Fitting a nanobody to a greasy patch edged with charge

How can one small binding surface satisfy two kinds of chemistry at once? The target is an RNA-binding protein from Cyanophyceae, and the sequence here may be only one domain of it.

Target sequence: MDDKVQQGESWLENLLQLSGLDASVKHEAAHMADDGSCWIEIDASSLTPEQIQALTGSHGEVLDSMQYLINTTLNLGKQEGSQQPYTIELNGYRARRQAELKQIAENAVNRVLETGEEYEIPSLSSAERRQVHTYLKDYEHIKTESRGQEPDRRLVVRRLD

The site is mostly helical. Leu15, Leu18, Val62, Met66 and Leu69 offer a greasy surface, with the aromatic ring of Tyr68 beside them. Around these lie the basic residues Arg129, Arg130 and Arg153 and the acidic residues Glu61, Asp64 and Glu150. A binder has to cover the grease without stranding polar groups, and to place its own charges with care.

The structures and the binding outcomes here are all computed estimates, and only experiments could confirm them.

The binder is a nanobody, numbered sequentially along its chain.

Starting binder sequence: QVQLQESGGGLVQAGGSLRLSCKASGITVSNLAMTWYRQAPGKERELVALIIPGGFTLTVDSVKGRFTISRDNVQNTVYLEMNNLKPEDTAVYYCNAHDEETGKNYWGQGTQVTVSS

Co-folded model of the target and the binder:
Amino acid sequence: MDDKVQQGESWLENLLQLSGLDASVKHEAAHMADDGSCWIEIDASSLTPEQIQALTGSHGEVLDSMQYLINTTLNLGKQEGSQQPYTIELNGYRARRQAELKQIAENAVNRVLETGEEYEIPSLSSAERRQVHTYLKDYEHIKTESRGQEPDRRLVVRRLD
Amino acid sequence: QVQLQESGGGLVQAGGSLRLSCKASGITVSNLAMTWYRQAPGKERELVALIIPGGFTLTVDSVKGRFTISRDNVQNTVYLEMNNLKPEDTAVYYCNAHDEETGKNYWGQGTQVTVSS
């Protein structure tokens, strides 16, 4: 592990402390993933279920916001090739949700291809909509777009004629 | 065309108050993570406060209890209410909008806040 891991861990611990939460980083879980992202995990062992929910958000939006902040702050002013992407995990949320989103995306494609009608996926966070857009990007004859305003913003999957 | 315009900065005595505004066009502030950053002379740009879709907010400890971020979805504007200002709050304040769905970032030009003792 290099100094990028230490930078990310220190930044996240400082954010958690500044937010007034008695939470720390799970240092043994930190690692560089195969996609080049530095994974950093919040240690849930000292948190109540209510605190875990508050740090996660209903659909991961709080966790996503912390991830946005670390990426923006630690990469500010750096050129594209010098940037270090970070992923913030809490209580297995991202791994579990990633599998769920893949299933949701594939179900939506199957529904659209079977019926010919567009299909709306409600209740996804902005990061989740990005993941589904990315999963579906390479599907031939499928187009996705988001409609509406938060909190009712939805991902629409449709066939491209 | 996306544009963020900060306003409300200026010279203020220590202990005073200011309200910064970030008016957006070409995007909808309720759909995006909206952030205030500041940059003091000779220092790196640092986080001050954030508001995300759904209304959750964060404020860094150095300004907690003194600064409040909020948003007005009708006016498409994000605010930073700054109270009990200190000379160390002197900086250029920047509004940032991040669209997690597209990965795009938008920055304003900044507004100067100067706090005299």
């Amino acid at each position: 592990m290099d100094d990028k891991v230490q930078q990310g861990e220190s930044w996240l611990e400082n954010l958690l402390q500044l937010s007034g939460l008695d939470a720390s980083v799970k240092h043994e879980a930190a690692h560089m993933a195969d996609d080049g992202s530095c994974w950093i995990e919040i240690d849930a062992s000292s948190l109540t279920p209510e605190q875990i929910q508050a740090l996660t958000g209903s659909h991961g939006e709080v966790l996503d916001s912390m991830q946005y902040l670390i990426n923006t702050t630690l990469n500010l002013g750096k050129q594209e090739g010098s940037q270090q992407p970070y992923t913030i995990e809490l209580n297995g949320y991202r791994a579990r949700r990633q599998a769920e989103l893949k299933q949701i995306a594939e179900n939506a494609v199957n529904r659209v291809l079977e019926t010919g009608e567009e299909y709306e996926i409600p209740s996804l966070s902005s990061a989740e909509r990005r993941q589904v857009h990315t999963y579906l990007k390479d599907y031939e004859h499928i187009k996705t777009e988001s409609r509406g305003q938060e909190p009712d913003r939805r991902l629409v999957v449709r066939r491209l004629d | 065309q996306v544009q963020l315009q900060e306003s409300g900065g200026g010279l203020v005595q220590a202990g005073g108050s200011l309200r910064l505004s970030c008016k957006a066009s070409g995007i909808t502030v309720s759909n995006l993570a909206m952030t205030w950053y500041r940059q003091a002379p000779g220092k790196e740009r640092e986080l001050v406060a954030l508001i995300i879709p759904g209304g959750f907010t964060l404020t860094v400890d150095s300004v907690k209890g003194r600064f409040t971020i909020s948003r007005d979805n009708v006016q498409n504007t994000v605010y930073l209410e700054m109270n009990n200002l200190k000379p160390e709050d002197t900086a250029v304040y920047y509004c940032n909008a991040h669209d997690e769905e597209t990965g795009k970032n938008y920055w304003g030009q900044g507004t100067q806040v100067t706090v005299s003792s």

Of the positions mutated below, 28 to 35 lie in the first binding loop (CDR1), 50 to 58 in the second (CDR2) and 96 to 105 in the third (CDR3). In the starting model, the binder's Leu47, Leu50, Ile52 and Phe56 lie against the greasy helices, while its Glu101 pairs with target Arg129 and Arg153.

Each step below mutates the template, meaning the best-scoring design so far.

Problem: What happens when p.Asn31Ser, p.Ile52Gly and p.Leu58Phe are made together? In the template, Asn31 hydrogen-bonds through its side chain to the backbone of target Glu150 and touches Arg153. Ile52 covers Glu61, Val62 and Ser65, and Leu58 only grazes Leu69.

Solution: The variant scores far above the template and replaces it. The modelled pose shifts. Ser31 keeps contact with Glu150, Gly52 hardly reaches Ser65, and Phe58 now covers Leu15 and Leu69. Phe56 gains Leu15, Met66 and Leu69. More aromatic surface on grease may help, but the three mutations are not separated.

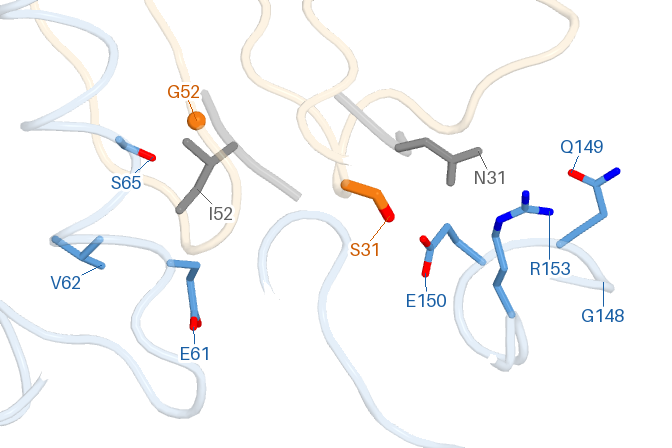
Close-up of p.Asn31Ser and p.Ile52Gly near target Glu61, Val62, Ser65 and Glu150, with old side chains gray, new ones orange and target residues blue. Throughout, dashed lines are the polar contacts of just the one model drawn; the text goes by what most predictions agree on, which may be fewer bonds.

Problem: Can the new template take p.Leu32Ser, p.Phe58Leu and p.Glu101Asp? Leu32 grazes target Ser126, and Phe58 covers Leu15 and Leu69. Glu101 forms salt bridges with Arg129 and Arg153 and hydrogen bonds to His133 and Ser146.

Solution: The trio is predicted to be strongly deleterious, so the template stays. Ser32 touches nothing steadily, Leu58 keeps only Leu15, and Asp101 pairs with Arg130 instead. Phe56 also loses Leu15, Met66 and Leu69. Asp is shorter than Glu, which may explain the lost charge pairs, though the total cannot be assigned to one mutation.

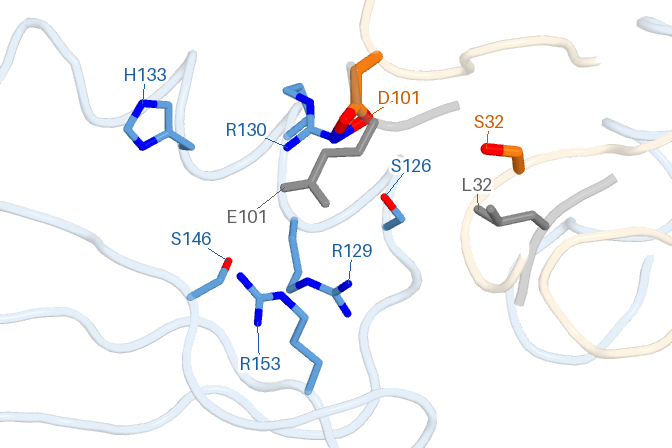
Close-up of p.Glu101Asp and p.Leu32Ser near target Ser126, Arg129, Arg130, His133, Ser146 and Arg153.

Problem: What does p.Leu32Gln do by itself, given that Leu32 only grazes target Ser126?

Solution: This single mutation scores far below the template, which is kept. The model finds no dependable placement for the variant. So slight a contact does not explain so large a drop; perhaps a greasy side chain matters here for the binder's own loop, but the contacts cannot show it.

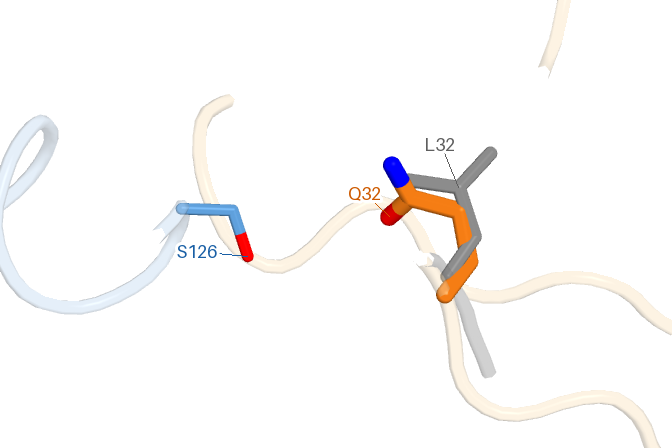
Close-up of p.Leu32Gln near target Ser126.

Problem: How do p.Thr28His and p.Phe58Tyr fare as a pair? Thr28 rests on target Glu150, and Phe58 on Leu15 and Leu69.

Solution: The pair scores below the template, which does not change. On paper little is lost: His28 still touches Glu150 and adds a side-chain hydrogen bond to its backbone, Tyr58 keeps both leucines, and Tyr37 gains Thr72. The contacts do not explain the result. One possibility is that the hydroxyl of Tyr58 is poorly suited to greasy surroundings.

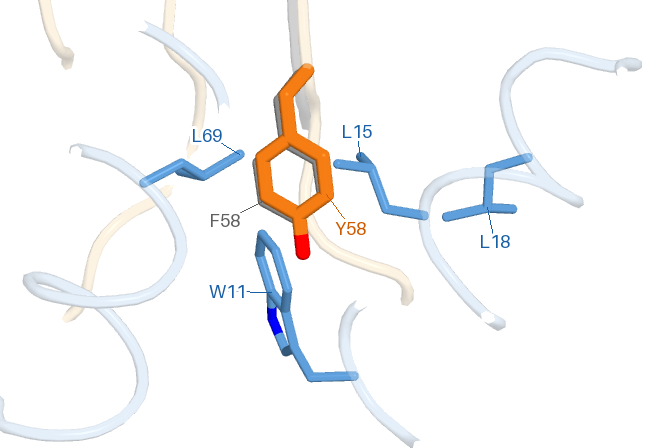
Close-up of p.Phe58Tyr near target Trp11, Leu15, Leu18 and Leu69.

Problem: Does the interface hold with p.Leu32Gln, p.Phe56Met and p.Glu101Tyr together? Leu32 grazes target Ser126, Phe56 covers Leu15, Val62, Ser65, Met66 and Leu69, and Glu101 pairs with Arg129 and Arg153.

Solution: Far below the template is where this variant scores, and it is set aside. No trustworthy placement emerges, so there are no new contacts to read. Tyr101 carries no negative charge for the arginines, a likely part of the loss, but the three effects cannot be separated.

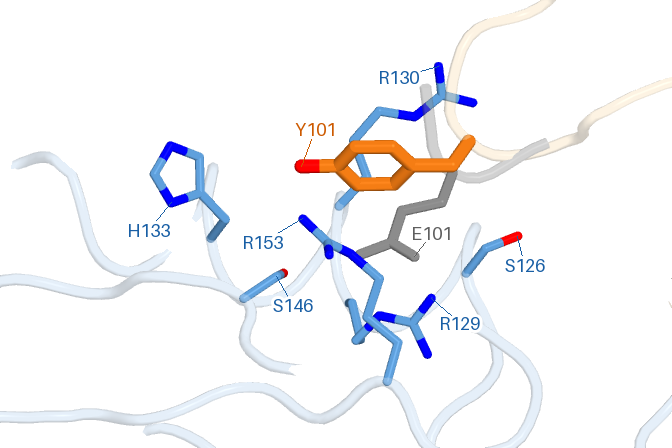
Close-up of p.Glu101Tyr near target Ser126, Arg129, Arg130, His133, Ser146 and Arg153.

Problem: Can p.Gly52Asn and p.Gly103Glu add polar contacts? Gly52 hardly reaches target Ser65, and Gly103 has no steady partner.

Solution: Contacts do appear, yet the pair is predicted to be strongly deleterious and the template stands. Asn52 hydrogen-bonds through its side chain to Ser65 and to the backbone of Glu61, and Glu103 forms a salt bridge with Arg130. Meanwhile Phe56 loses Leu15, Ser65 and Met66. The larger Asn52 may crowd out that greasy packing, though this step does not isolate it.

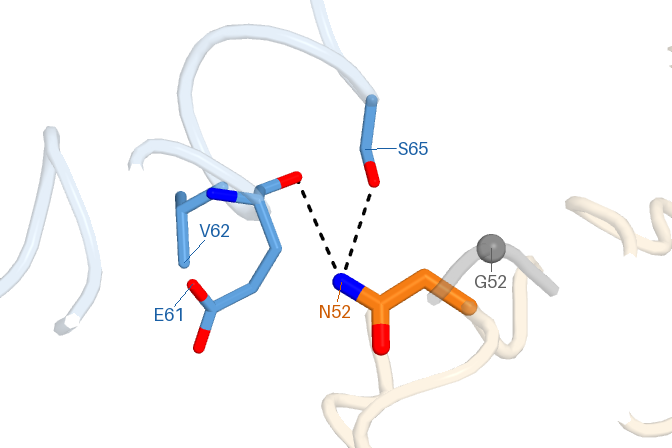
Close-up of p.Gly52Asn near target Glu61, Val62 and Ser65.

Problem: What follows from p.Thr35Arg with p.Gly54Asp? Thr35 grazes target Tyr68, and Gly54 grazes Glu61 and Val62.

Solution: The variant scores far below the template, which remains in place. Neither new side chain gets a reliable position. Asp54 would bring negative charge towards Glu61, a plausible source of repulsion, but the share of each mutation is unknown.

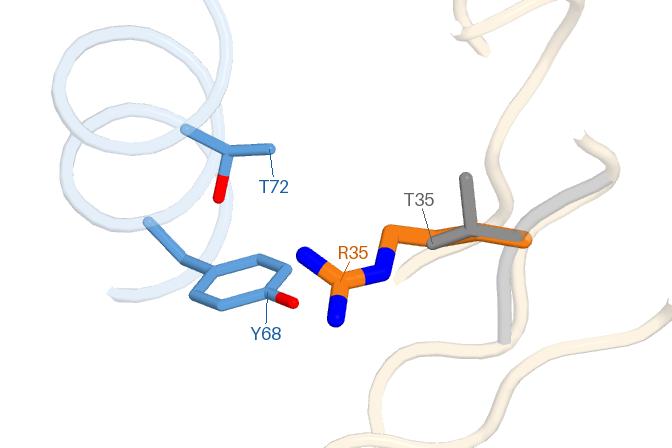
Close-up of p.Thr35Arg near target Tyr68 and Thr72, with the variant laid onto the earlier design's pose.

Problem: Is a large aromatic residue tolerated at the edge, as p.Ser31Tyr? Ser31 touches target Glu150.

Solution: This single mutation is predicted to be beneficial, and the variant becomes the template. Tyr31 keeps Glu150 and adds Pro151. The broader ring probably offers more surface to the proline than serine can.

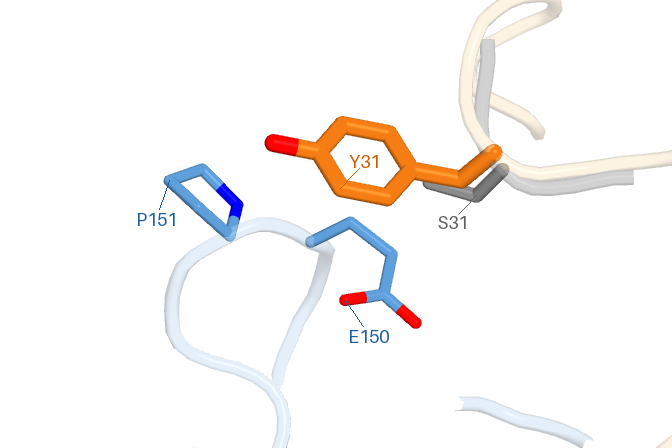
Close-up of p.Ser31Tyr near target Glu150 and Pro151.

Problem: How does the template respond to p.Tyr31Asn, p.Ala33Ile and p.Glu100Pro? Tyr31 covers target Glu150 and Pro151, and Ala33 touches Tyr68. Glu100 touches Ser126 and Ala127, forms a salt bridge with Arg130 and also hydrogen-bonds to it through its backbone.

Solution: The trio scores far below the template and is not carried forward. Asn31 only grazes Glu150, Ile33 covers Ser65 and Tyr68, and Pro100 moves onto Asp64. Tyr37 and Asn96 gain hydrogen bonds to Tyr68, but Glu101 loses its packing on Arg129 and all contact with His133. Proline has no charge to offer Arg130, a likely cost among three mixed effects.

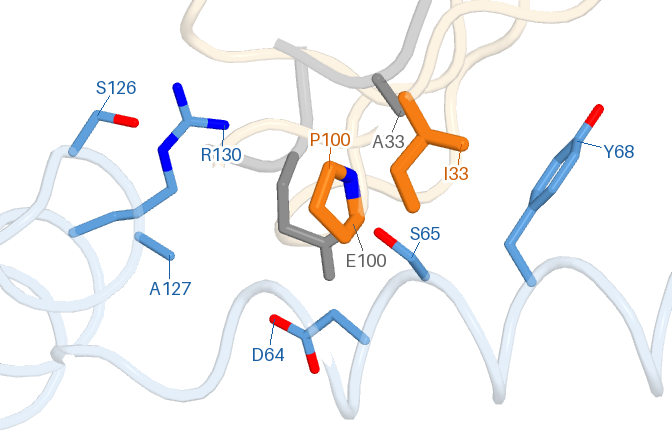
Close-up of p.Glu100Pro and p.Ala33Ile near target Asp64, Ser65, Tyr68, Ser126, Ala127 and Arg130.

Problem: What do p.Ala33Ile and p.Gly103Glu do together? Ala33 touches target Tyr68, and Gly103 has no steady partner.

Solution: The pair scores above the template and takes its place. Ile33 still lies on Tyr68, and Glu103 packs on Arg130 and forms a salt bridge with it. Glu100 gives up its own salt bridge to Arg130 and now sits near the like charge of Asp64. A new charge pair and a larger greasy side chain may outweigh that, but the gain belongs to the pair.

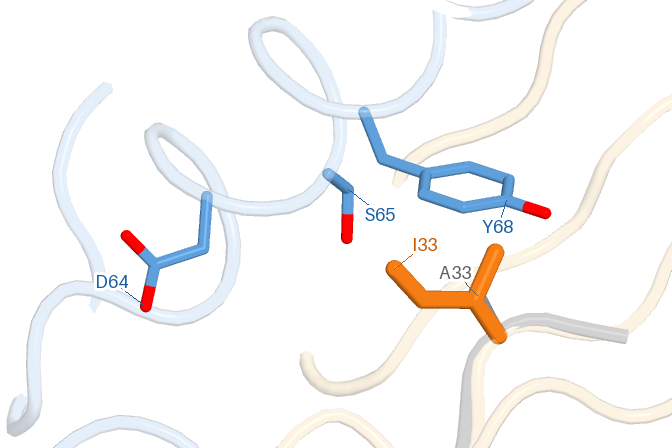
Close-up of p.Ala33Ile near target Asp64, Ser65 and Tyr68.

Problem: Does position 56 need its ring, or will p.Phe56Thr do? Phe56 covers target Leu15, Val62, Ser65, Met66 and Leu69.

Solution: On its own, this mutation is predicted to be strongly deleterious, and the template is unchanged. Thr56 keeps only Val62. Phe58 gains Met66 and the backbone of Gly54 hydrogen-bonds to Glu61, while Pro53 loses Glu61. Threonine is probably too small and too polar to cover this greasy patch.

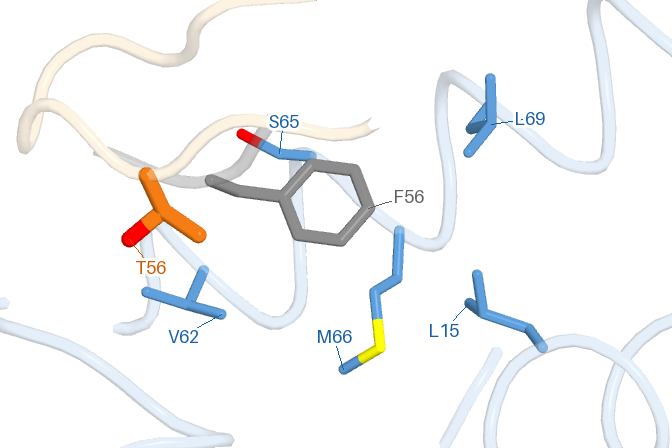
Close-up of p.Phe56Thr near target Leu15, Val62, Ser65, Met66 and Leu69.

Problem: Does the charge at position 99 matter, as tested by p.Asp99Thr? Asp99 only grazes target Ser126.

Solution: The variant scores below the template, so the template stays. Thr99 grazes Ser126 just as before. Nearby, the backbone of Glu100 gains a hydrogen bond to Ser126, while Glu101 loses its hydrogen bond to His133. That loss may contribute, but the contacts give only a partial explanation.

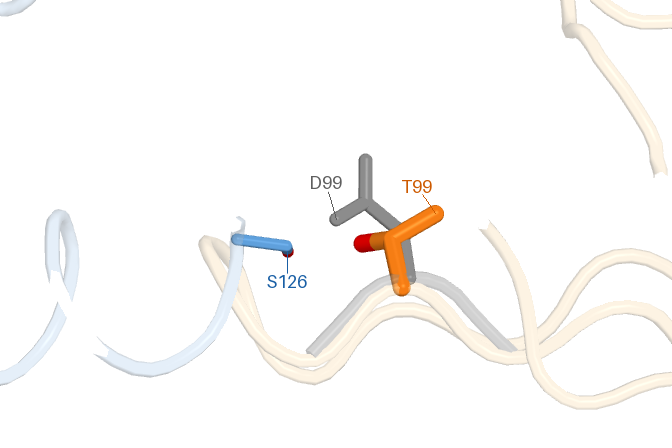
Close-up of p.Asp99Thr near target Ser126.

Problem: Can p.Gly52Ile and p.Phe56Tyr be combined? Gly52 hardly reaches target Ser65, and Phe56 covers Leu15, Val62, Ser65, Met66 and Leu69.

Solution: The pair falls far below the template and is dropped. The model gives no dependable placement, so the new contacts are unknown. Tyr56 would add a polar group amid grease, a possible cost that is not isolated here.

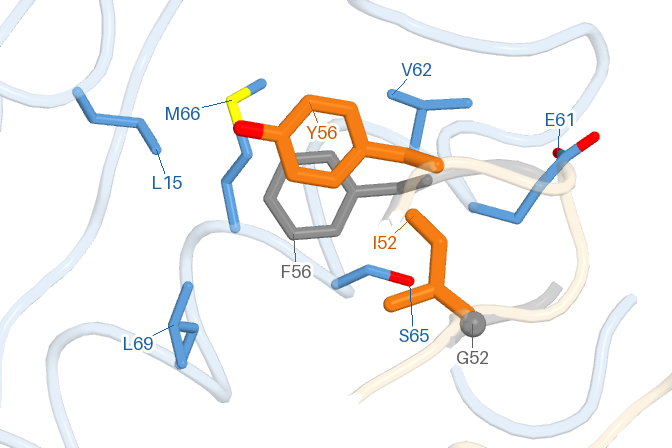
Close-up of p.Phe56Tyr and p.Gly52Ile near target Leu15, Glu61, Val62, Ser65, Met66 and Leu69, with the variant laid onto the earlier design's pose.

Problem: What results from p.Gly54Asn, p.Phe58Ile and p.Asp99Phe? Gly54 grazes target Glu61 and Val62, Phe58 covers Leu15 and Leu69, and Asp99 grazes Ser126.

Solution: Together they are predicted to be strongly deleterious, and the template holds. None of the three settles into a reliable position. Ile58 is greasy but lacks an aromatic ring, which may reduce its cover over the leucines; the other two mutations could matter as much.

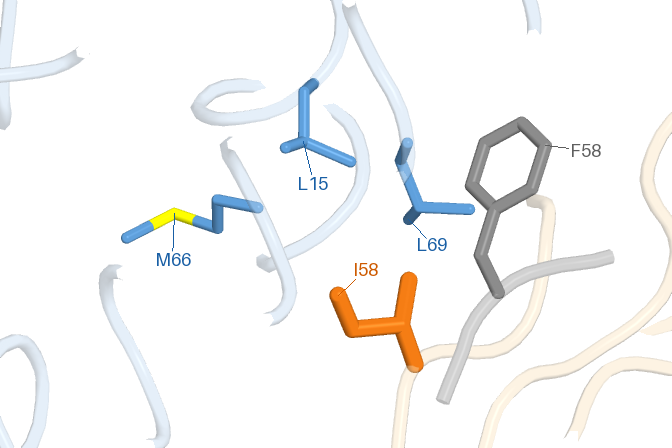
Close-up of p.Phe58Ile near target Leu15, Met66 and Leu69.

Problem: What do p.Ile33Val, p.Phe58Ser and p.Asn105Leu do as a trio? Ile33 lies on target Tyr68, Phe58 covers Leu15 and Leu69, and Asn105 grazes Tyr68.

Solution: The variant scores far below the template, which is retained. Val33 still touches Tyr68, but Ser58 only grazes Thr73, Leu105 touches nothing steadily, and Leu47 loses Leu69. Small, polar Ser58 cannot replace the greasy cover of phenylalanine, a likely contributor within the trio.

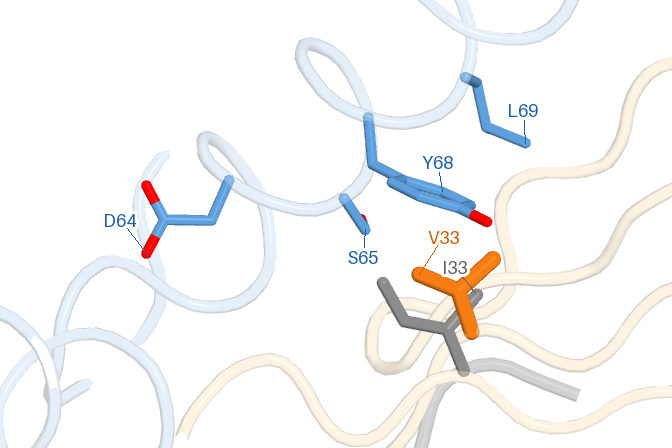
Close-up of p.Ile33Val near target Asp64, Ser65, Tyr68 and Leu69.

Problem: Can tyrosines replace neighboring acids, as p.Glu100Tyr and p.Glu101Tyr? Glu100 touches target Ser126 and Ala127 but sits near Asp64. Glu101 pairs with Arg129 and Arg153 and hydrogen-bonds to His133 and Ser146.

Solution: The pair scores far below the template, which stays. Tyr100 grazes Asp64 and Ser125. Tyr101 packs on Leu124 and Ser125, with a backbone-to-backbone hydrogen bond to Ser126. Thr102 gains Glu150, but Tyr31 loses Glu150 and Pro151, and Glu103 no longer packs on Arg130. Removing the negative charge that faces the arginines is a likely cost.

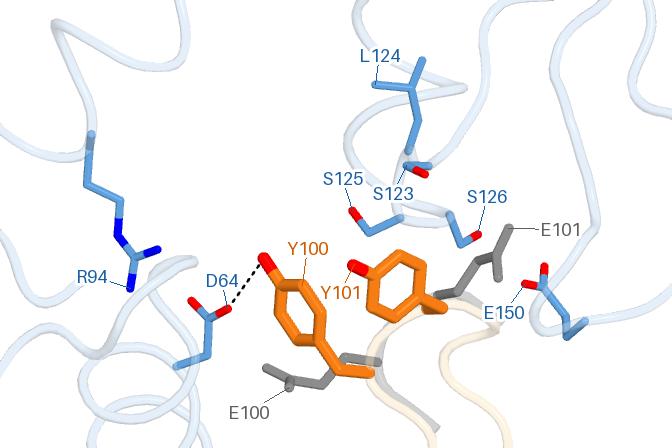
Close-up of p.Glu101Tyr and p.Glu100Tyr near target Asp64, Arg94, Ser123, Leu124, Ser125, Ser126 and Glu150, with the old binder laid onto the new pose.

Problem: What do p.Tyr31Asn, p.Glu101Asp and p.Glu103Gly do in combination? Tyr31 covers target Glu150 and Pro151, Glu101 pairs with Arg129 and Arg153, and Glu103 pairs with Arg130.

Solution: This trio is predicted to be strongly deleterious, and the template is kept. Asn31 and Gly103 have no steady contact, and Asp101 packs only on Ser125. Ile33 gains Ser65, and Tyr37 and Asn96 gain hydrogen bonds to Tyr68. These do not appear to make up for the lost salt bridges, though the separate costs remain unknown.

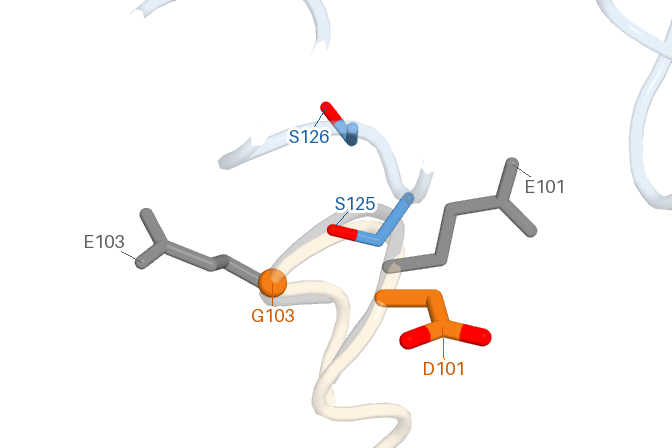
Close-up of p.Glu101Asp and p.Glu103Gly near target Ser125 and Ser126, with the old binder laid onto the new pose.

The best design overall is therefore the template formed by p.Ala33Ile and p.Gly103Glu. It differs from the start at five positions, now Tyr31, Ile33, Gly52, Phe58 and Glu103, and is predicted to bind far better.

Final binder sequence: QVQLQESGGGLVQAGGSLRLSCKASGITVSYLIMTWYRQAPGKERELVALIGPGGFTFTVDSVKGRFTISRDNVQNTVYLEMNNLKPEDTAVYYCNAHDEETEKNYWGQGTQVTVSS

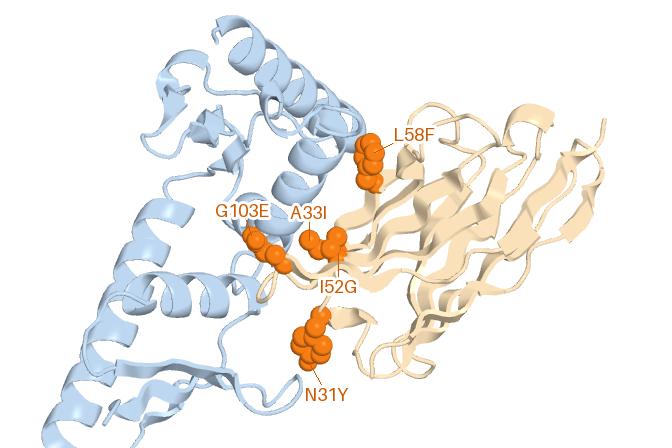
The whole final complex, with the target pale blue, the binder pale orange and the side chains that differ from the start shown as orange spheres.

What does this target want from a binder? The predictions favor a greasy, aromatic center. The binder's Phe56 has the clearest support, because threonine alone costs a great deal there, and methionine and tyrosine also fail in company. Phe58 looks similar: leucine, tyrosine, isoleucine and serine all score lower, but always alongside other mutations. At position 33, isoleucine against target Tyr68 is favored together with Glu103, not proven alone.

Around that center, the predictions favor negative charge facing the arginines. The binder's Glu101 reaches target Arg129 and Arg153, and every variant with aspartate or tyrosine there scores far lower, though never as a lone change. Glu103 can pair with Arg130, but it accompanies both a gain and a loss, so its surroundings matter. Glu100 is less clear, since it sits near target Asp64, yet proline and tyrosine fare badly there in combination.

At the edge, Tyr31 suits target Glu150 and Pro151, and its advantage over serine is isolated. Gly52 and Gly54 seem best left small, although their replacements were only tested in company. Leu32 and Asp99 deserve caution: each touches the target only lightly, yet a single mutation at either lowers the predicted result. The things to avoid are polar or undersized residues over the greasy patch, the loss of acids that face arginines, and the assumption that a new hydrogen bond repays lost packing.